# Nanobody variants against the HotDog domain of mouse acyl-coenzyme A thioesterase 10

A helical leucine, one turn from a tyrosine and a methionine, marked the site examined on the HotDog ACOT-type domain of mouse mitochondrial acyl-coenzyme A thioesterase 10. The binder was a 123-residue nanobody, and each candidate added one mutation to the current lead, the best design up to that point. All structures and binding outcomes were predictions, with no laboratory measurement behind them.

Target sequence: SYIEVLLPLGTDPELRDKYVTVQNTVRFGRILEDLDSLGVLVCYMHNHNHSTNMSLLSIVTVLVDKIDMCKHSLSPEQDIKFTGHVSWVGNTTMEVKMKMFQLHDDETYWPVLDATFVMVAQDSE

Starting nanobody: EVKLVESGGGLVQPGGSLRLSCAASGGSPNTLYMGWYRQTPGKQRDLVADITRNGNTNYGDSVKGRFTISRDNTKNTVYLQMNSLKPEDTAVYYCARMEVHLYVGGFDLTLYWGQGTQVTVSS

Residues were numbered sequentially along each chain, without an antibody numbering scheme. Every mutation lay in one of the nanobody's binding loops, CDR1, CDR2 or CDR3.

## 1. Glycine 106 to histidine

Mutating glycine 106 to histidine in CDR3 left predicted affinity about the same. Neither the starting design nor the candidate could be placed reliably on the target, so no contact could be assigned to the added ring. The starting design remained the current lead.

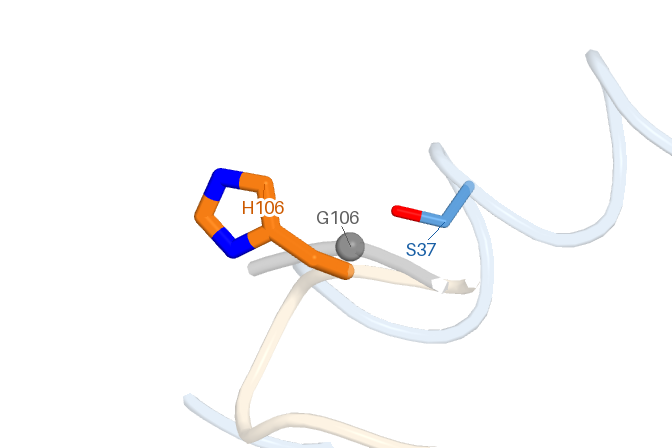
Glycine 106 to histidine near target Ser37, with the old residue in gray, the new one in orange and the target in blue. Only one of the repeated predictions is pictured each time, with dashes for its possible hydrogen bonds; only those that persist from model to model count as bonds in the text.

## 2. Leucine 102 to tyrosine

Computed binding went down when CDR3 was changed from leucine 102 to tyrosine. A branched aliphatic side chain gave way to a larger ring with a polar hydroxyl, but the binding geometry was uncertain for both and offered no explanation. Leucine was kept.

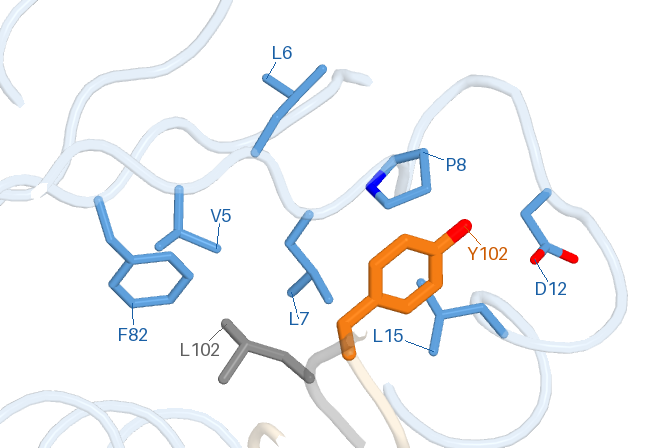
Leucine 102 to tyrosine, among target residues including Val5, Leu7, Leu15 and Phe82.

## 3. Asparagine 56 to arginine

The CDR2 mutation of asparagine 56 to arginine was probably disfavored by the calculation. It introduced a long, positively charged side chain, whose partners could not be identified because neither version docked convincingly. The current lead was unchanged.

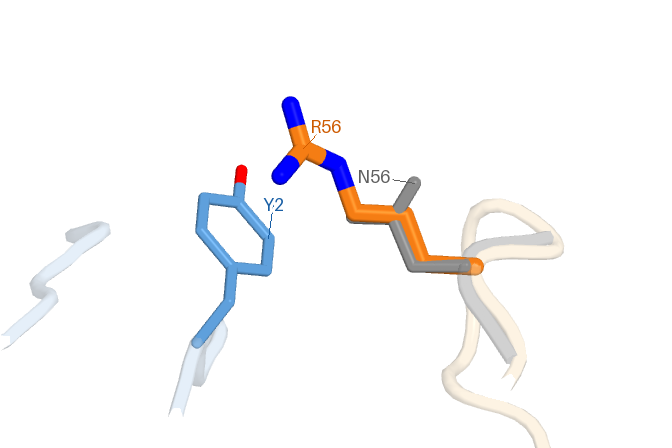
Asparagine 56 to arginine near target Tyr2, with the old binder laid onto the new pose.

## 4. Leucine 32 to valine

Predicted affinity fell on mutation of leucine 32 to valine in CDR1. Valine is hydrophobic too, but shorter and branched closer to the backbone. With no dependable complex for either design, a loss of reach was only a possibility, and the mutation was dropped.

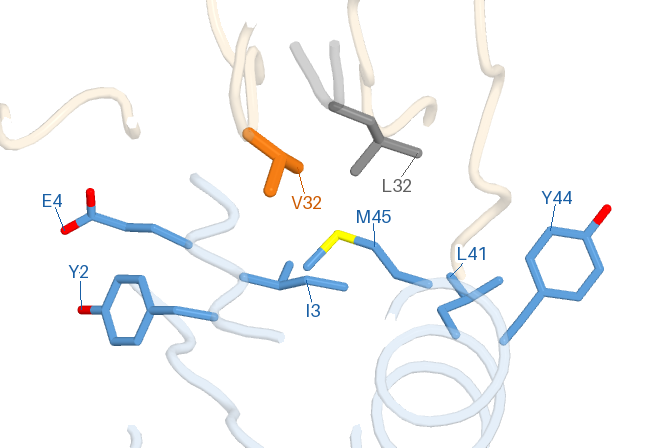
Leucine 32 to valine, with nearby target residues including Ile3, Leu41, Tyr44 and Met45.

## 5. Aspartate 108 to glutamate

Changing aspartate 108 to glutamate in CDR3 made no appreciable difference to computed binding. The side chain kept its negative charge and grew by a methylene group, while the nanobody's placement stayed unresolved. Aspartate was retained.

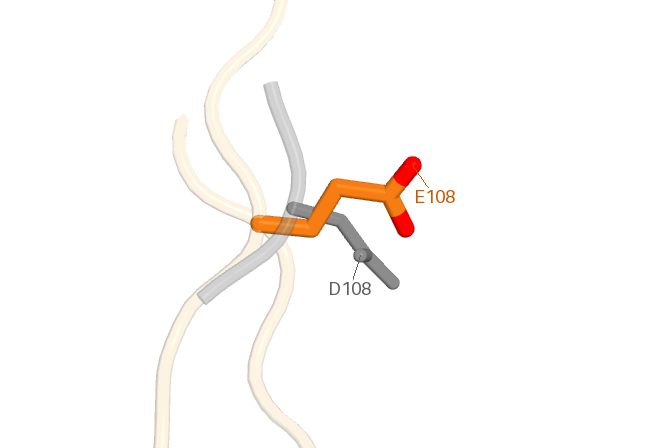
Aspartate 108 to glutamate, with no target residue close enough to be drawn.

## 6. Tyrosine 103 to phenylalanine

The calculation disfavored tyrosine 103 to phenylalanine in CDR3. Only the ring hydroxyl was removed, which suggested a role for that group, although neither model was certain enough to show one. The starting design continued as the current lead.

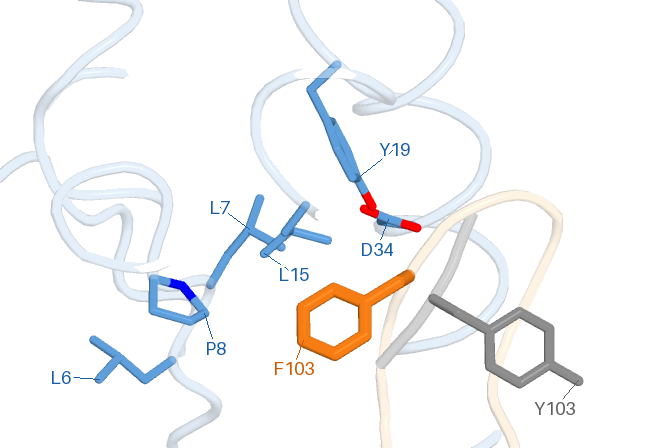
Tyrosine 103 to phenylalanine, with target residues including Leu7, Leu15, Tyr19 and Asp34.

## 7. Asparagine 56 to glutamate

Predicted affinity rose with the mutation of asparagine 56 to glutamate in CDR2. Where the starting design had lacked a credible binding mode, Glu56 formed hydrogen bonds to the backbone of target Ser1 and to target Asn49.

A carboxylate is a good hydrogen-bond acceptor, and glutamate reaches farther than asparagine, which may have suited these polar groups. The whole complex became better defined at once, however, so the gain could not be attributed to those bonds alone. This candidate became the current lead.

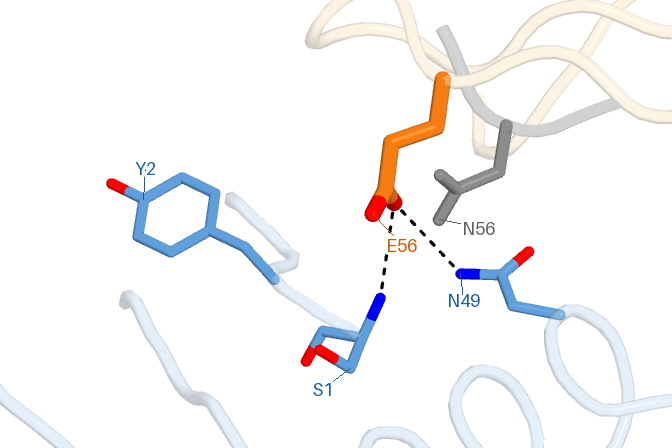
Asparagine 56 to glutamate beside target Ser1, Tyr2 and Asn49.

## 8. Valine 104 to tyrosine

The modelled interface deteriorated after mutation of valine 104 to tyrosine in CDR3. Val104 had rested against target Lys18, Tyr19 and Arg30, whereas the tyrosine candidate had no reliable orientation on the target. The ring was plausibly too bulky for the space among those long side chains, and it was not carried forward.

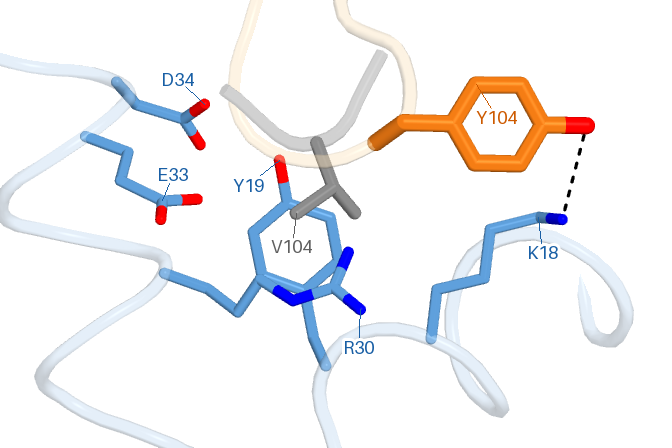
Valine 104 to tyrosine among target Lys18, Tyr19, Arg30, Glu33 and Asp34.

## 9. Glycine 105 to lysine

With glycine 105 to lysine, also in CDR3, computed binding went down. Gly105 had only grazed target Glu33 and Ser37, and with lysine the complex became uncertain. A positive charge might seem suited to a nearby glutamate, but the result suggested that the loop needed glycine's small size or backbone freedom more. Glycine stayed.

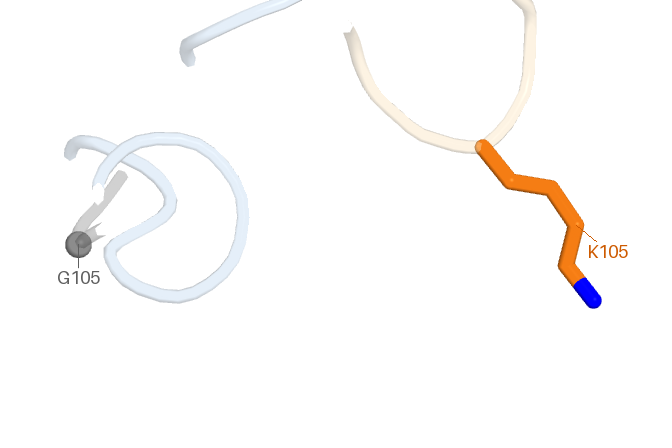
Glycine 105 to lysine, with the old binder laid onto the new pose and no target residue near enough to be drawn.

## 10. Glutamate 56 to serine

Predicted affinity held steady on mutation of glutamate 56 to serine. The hydrogen bonds to target Ser1 and Asn49 disappeared, and Ser56 made no lasting contact, while binder Asp50 gained packing against target His48.

Either that packing compensated or the glutamate's bonds had contributed little. In both readings, a negative charge was not essential at this CDR2 position. The current lead kept Glu56.

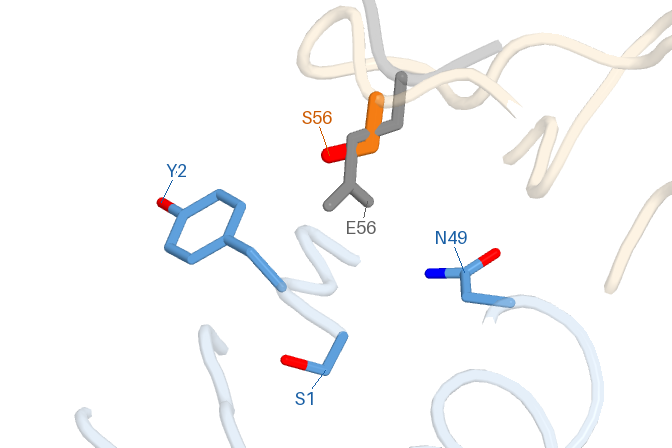
Glutamate 56 to serine, shown with target Ser1, Tyr2 and Asn49.

## 11. Glycine 105 to asparagine

Glycine 105 to asparagine was disfavored by the calculation. The light contact with target Glu33 and Ser37 gave way to an unresolved complex, as it had with lysine. Because a smaller, neutral residue also fared poorly, crowding or backbone geometry seemed a likelier cause than charge. Gly105 was retained.

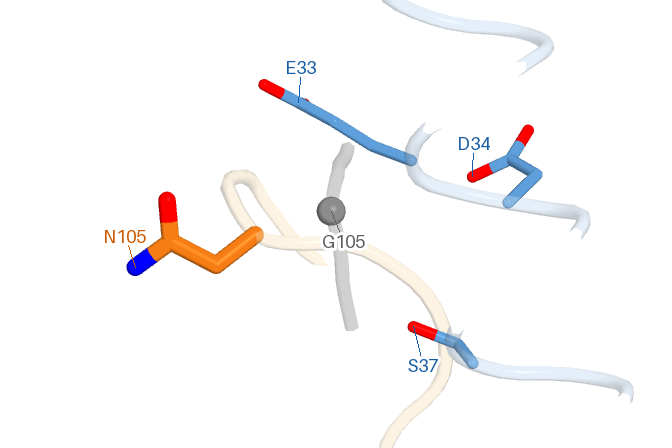
Glycine 105 to asparagine near target Glu33, Asp34 and Ser37.

## 12. Valine 104 to glycine

Computed binding went up after mutation of valine 104 to glycine. The valine's packing against target Lys18, Tyr19 and Arg30 was replaced by a hydrogen bond from the Gly104 backbone to Tyr19. Elsewhere, binder Asp50 settled against target His48.

Glycine thus ranked above valine, and valine above tyrosine. The order suggested that this part of CDR3 benefited from bringing its main chain close to the target, an approach that side chains could obstruct. The candidate, carrying Glu56 and Gly104, became the current lead.

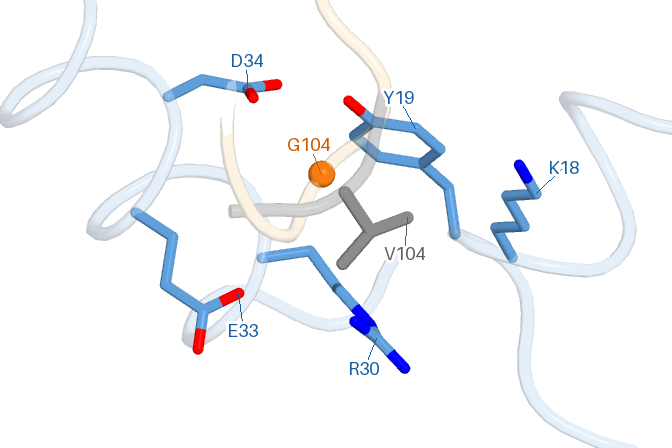
Valine 104 to glycine among target Lys18, Tyr19, Arg30, Glu33 and Asp34.

## 13. Leucine 109 to proline

On mutation of leucine 109 to proline in CDR3, predicted affinity rose sharply. Leu109 had only brushed target Leu41 and Leu56, whereas Pro109 packed against Leu41. Binder Met98 also gained packing with target Tyr44, and the backbones of binder Tyr103 and Phe107 formed hydrogen bonds to target Lys18 and Ser37, respectively.

Proline offers a compact nonpolar ring that suits a leucine surface, and it restricts backbone rotation. The spread of new contacts along CDR3 suggested that it held the loop in a shape complementary to the target helices. Pro109 joined Glu56 and Gly104 in the current lead.

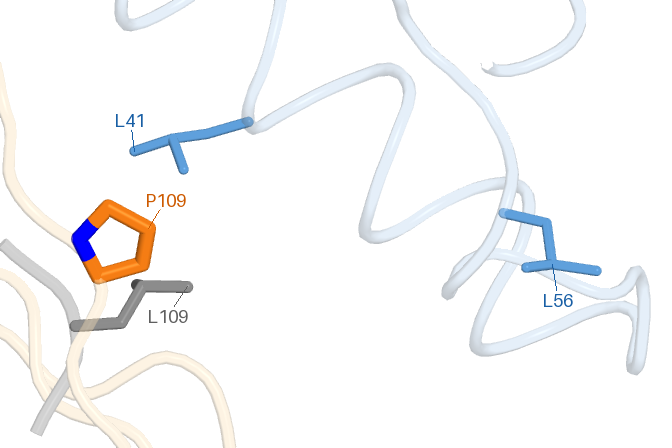
Leucine 109 to proline beside target Leu41 and Leu56.

## 14. Asparagine 58 to threonine

The calculation was essentially indifferent to asparagine 58 to threonine in CDR2. Asn58 had skimmed target His48, and Thr58 made similarly faint contact with His48, Asn49 and Ser51. Binder Leu32 gained packing with target Tyr44 and the binder Gly104 backbone bonded to target Arg30, but binder Tyr103 lost its backbone hydrogen bond to target Lys18. These shifts may have offset one another, and Asn58 was kept.

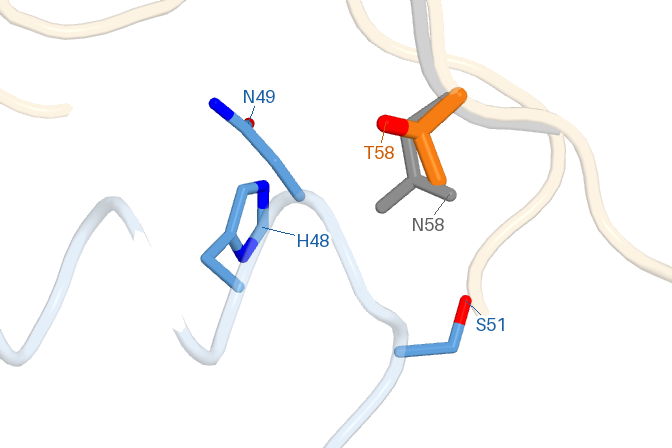
Asparagine 58 to threonine near target His48, Asn49 and Ser51.

## 15. Asparagine 58 to histidine

Mutating asparagine 58 to histidine left computed binding where it was. In place of a marginal contact with target His48, the histidine packed against target Asn49 and hydrogen-bonded to it. A polar bond can yield little when it merely replaces bonds to water, which could explain why asparagine, threonine and histidine ranked alike. The mutation was not adopted.

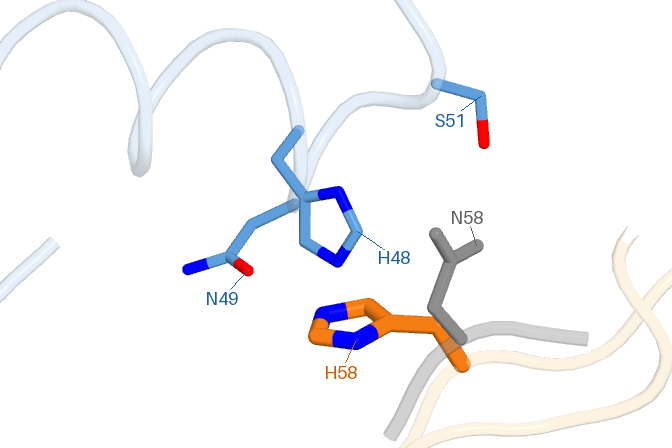
Asparagine 58 to histidine, shown with target His48, Asn49 and Ser51.

## 16. Tyrosine 103 to phenylalanine

Predicted affinity probably fell when tyrosine 103 to phenylalanine was tested in the current lead. Tyr103 had hydrogen-bonded through its backbone to target Lys18, while Phe103 scarcely reached target Leu15 and Lys18. Packing was lost between binder Leu102 and target Leu15 and between binder Phe107 and target Leu41, as was the bond from the binder Gly105 backbone to target Tyr19. In exchange, binder Leu32, Tyr33 and Arg53 gained packing with target Leu41, Met54 and Glu4, respectively.

The hydroxyl had no identified partner on the target, so any effect was presumably indirect, perhaps through the shape of CDR3. The direction agreed with candidate 6, and tyrosine stayed.

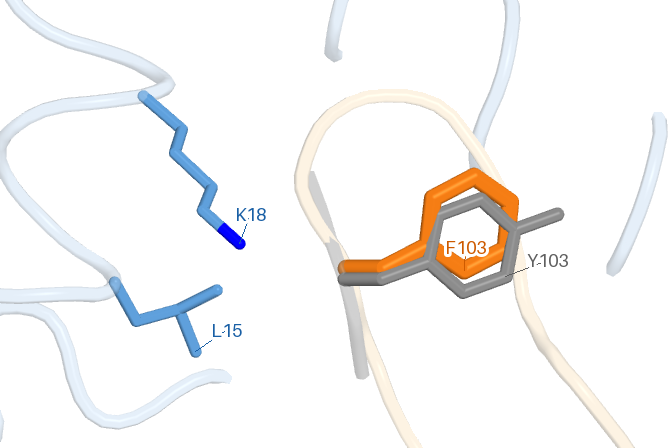
Tyrosine 103 to phenylalanine beside target Leu15 and Lys18.

## 17. Leucine 32 to valine

Leucine 32 to valine, now made in the current lead, was probably disfavored by the calculation. Leu32 had lain against target Ile3 and Met45, whereas Val32 kept Met45 and traded Ile3 for Leu41. Binder Tyr33 and Val100 lost their respective packing with target His48 and Leu41, and binder Tyr103 lost its backbone bond to target Lys18. The binder Gly104 backbone gained a hydrogen bond to target Arg30.

Leucine's extra length may have let CDR1 span a target strand and helix without disturbing neighboring contacts, a reading consistent with candidate 4. Leu32 was retained.

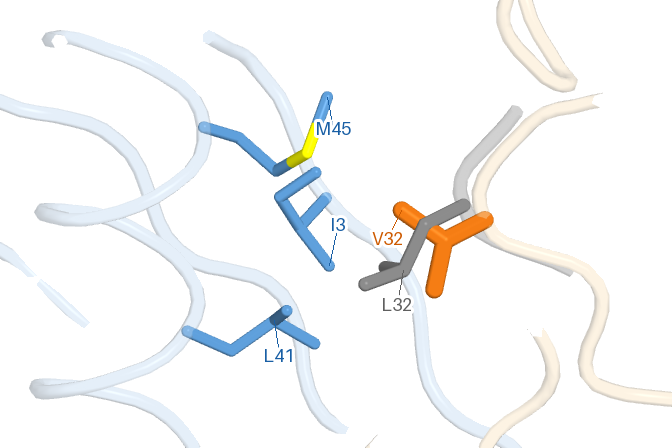
Leucine 32 to valine among target Ile3, Leu41 and Met45.

## 18. Asparagine 54 to leucine

The modelled interface was no better or worse for asparagine 54 to leucine in CDR2. A glancing contact with target Tyr2 became fuller packing, as suits a nonpolar side chain beside an aromatic ring. Binder Leu32 and Leu47 also came to rest against target Tyr44 and Thr52, respectively, while binder Tyr103 lost its backbone bond to target Lys18. The added packing brought no net advantage, and Asn54 remained.

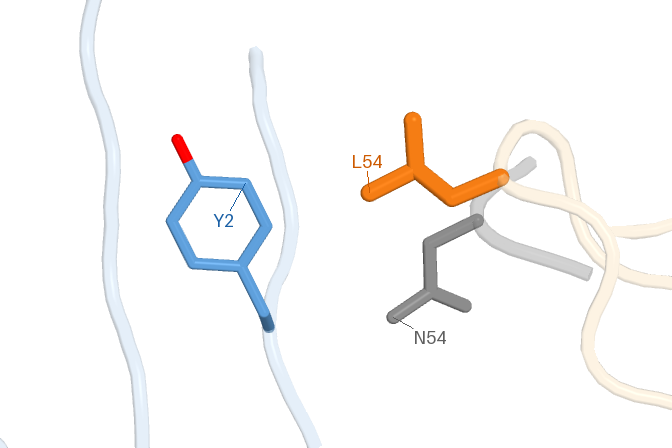
Asparagine 54 to leucine beside target Tyr2.

## 19. Asparagine 30 to tyrosine

Computed binding went down steeply with asparagine 30 to tyrosine in CDR1. Asn30 had packed against target Val5 and hydrogen-bonded to the backbone of target Leu6, whereas the tyrosine candidate could not be docked with confidence. A short amide is well suited to pairing with a strand's backbone, and the much larger ring probably could neither reproduce that bond nor fit the space. The mutation was rejected.

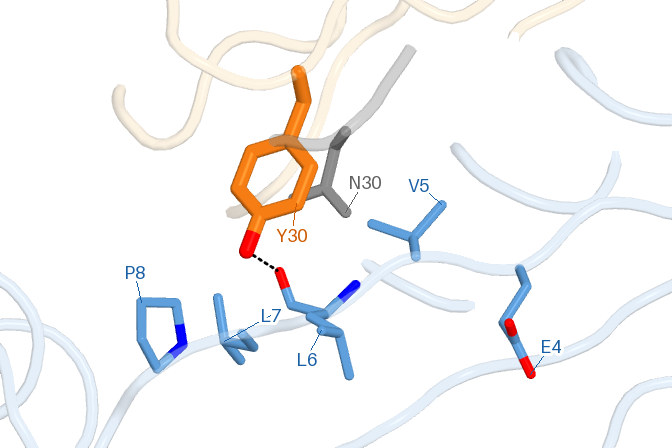
Asparagine 30 to tyrosine alongside target Glu4, Val5, Leu6, Leu7 and Pro8.

## The final design and the target's preferences

The best design overall was candidate 13, which combined asparagine 56 to glutamate, valine 104 to glycine and leucine 109 to proline. Its predicted binding was far better than that of the starting design, and its interface was modelled with moderate confidence.

Final nanobody: EVKLVESGGGLVQPGGSLRLSCAASGGSPNTLYMGWYRQTPGKQRDLVADITRNGETNYGDSVKGRFTISRDNTKNTVYLQMNSLKPEDTAVYYCARMEVHLYGGGFDPTLYWGQGTQVTVSS

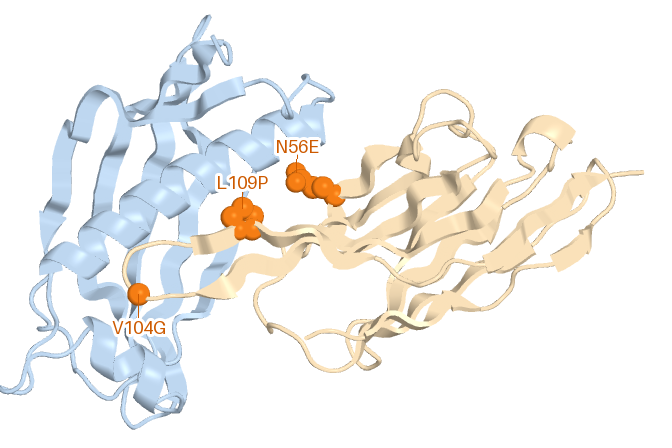
The whole final complex, with the target in pale blue, the binder in pale orange and the side chains that differ from the start as orange spheres.

The predictions favored a binder that covered the target's hydrophobic surface with aromatic and aliphatic side chains. In CDR3, Phe107 lay against target Val5, Asp34, Ser37, Leu38, Leu41 and Phe82. Binder Val100 and Pro109 also met target Leu41, binder Met98 met target Tyr44, and binder Leu102 met target Leu7 and Leu15. Proline at 109 gave the largest predicted gain, while the roles of Met98, Val100 and Phe107 were inferred from contacts alone.

Polar groups on the target helices were engaged by the CDR3 main chain. In the final model, the backbones of binder Tyr103, Gly105, Gly106 and Phe107 hydrogen-bonded to target Lys18, Tyr19, Asp34 and Ser37, respectively. In keeping with so close an approach, the calculation favored glycine at 104 and 105. It also leaned toward tyrosine over phenylalanine at 103.

In CDR1, the predictions favored a small amide at 30 for the target strand and a full-length leucine at 32, beside the Tyr33 ring that lay on target Met45 and His48. CDR2 was more tolerant. Its Asp50 bonded to target His48 and its Glu56 to target Ser1 and Asn49, but serine served about as well at 56, and added contacts at 54 and 58 brought no predicted benefit.

The changes to avoid, according to the predictions, were a bulky ring at binder position 30, 102 or 104, a side chain in place of Gly105, and probably a shorter residue at 32, removal of the Tyr103 hydroxyl or arginine at 56.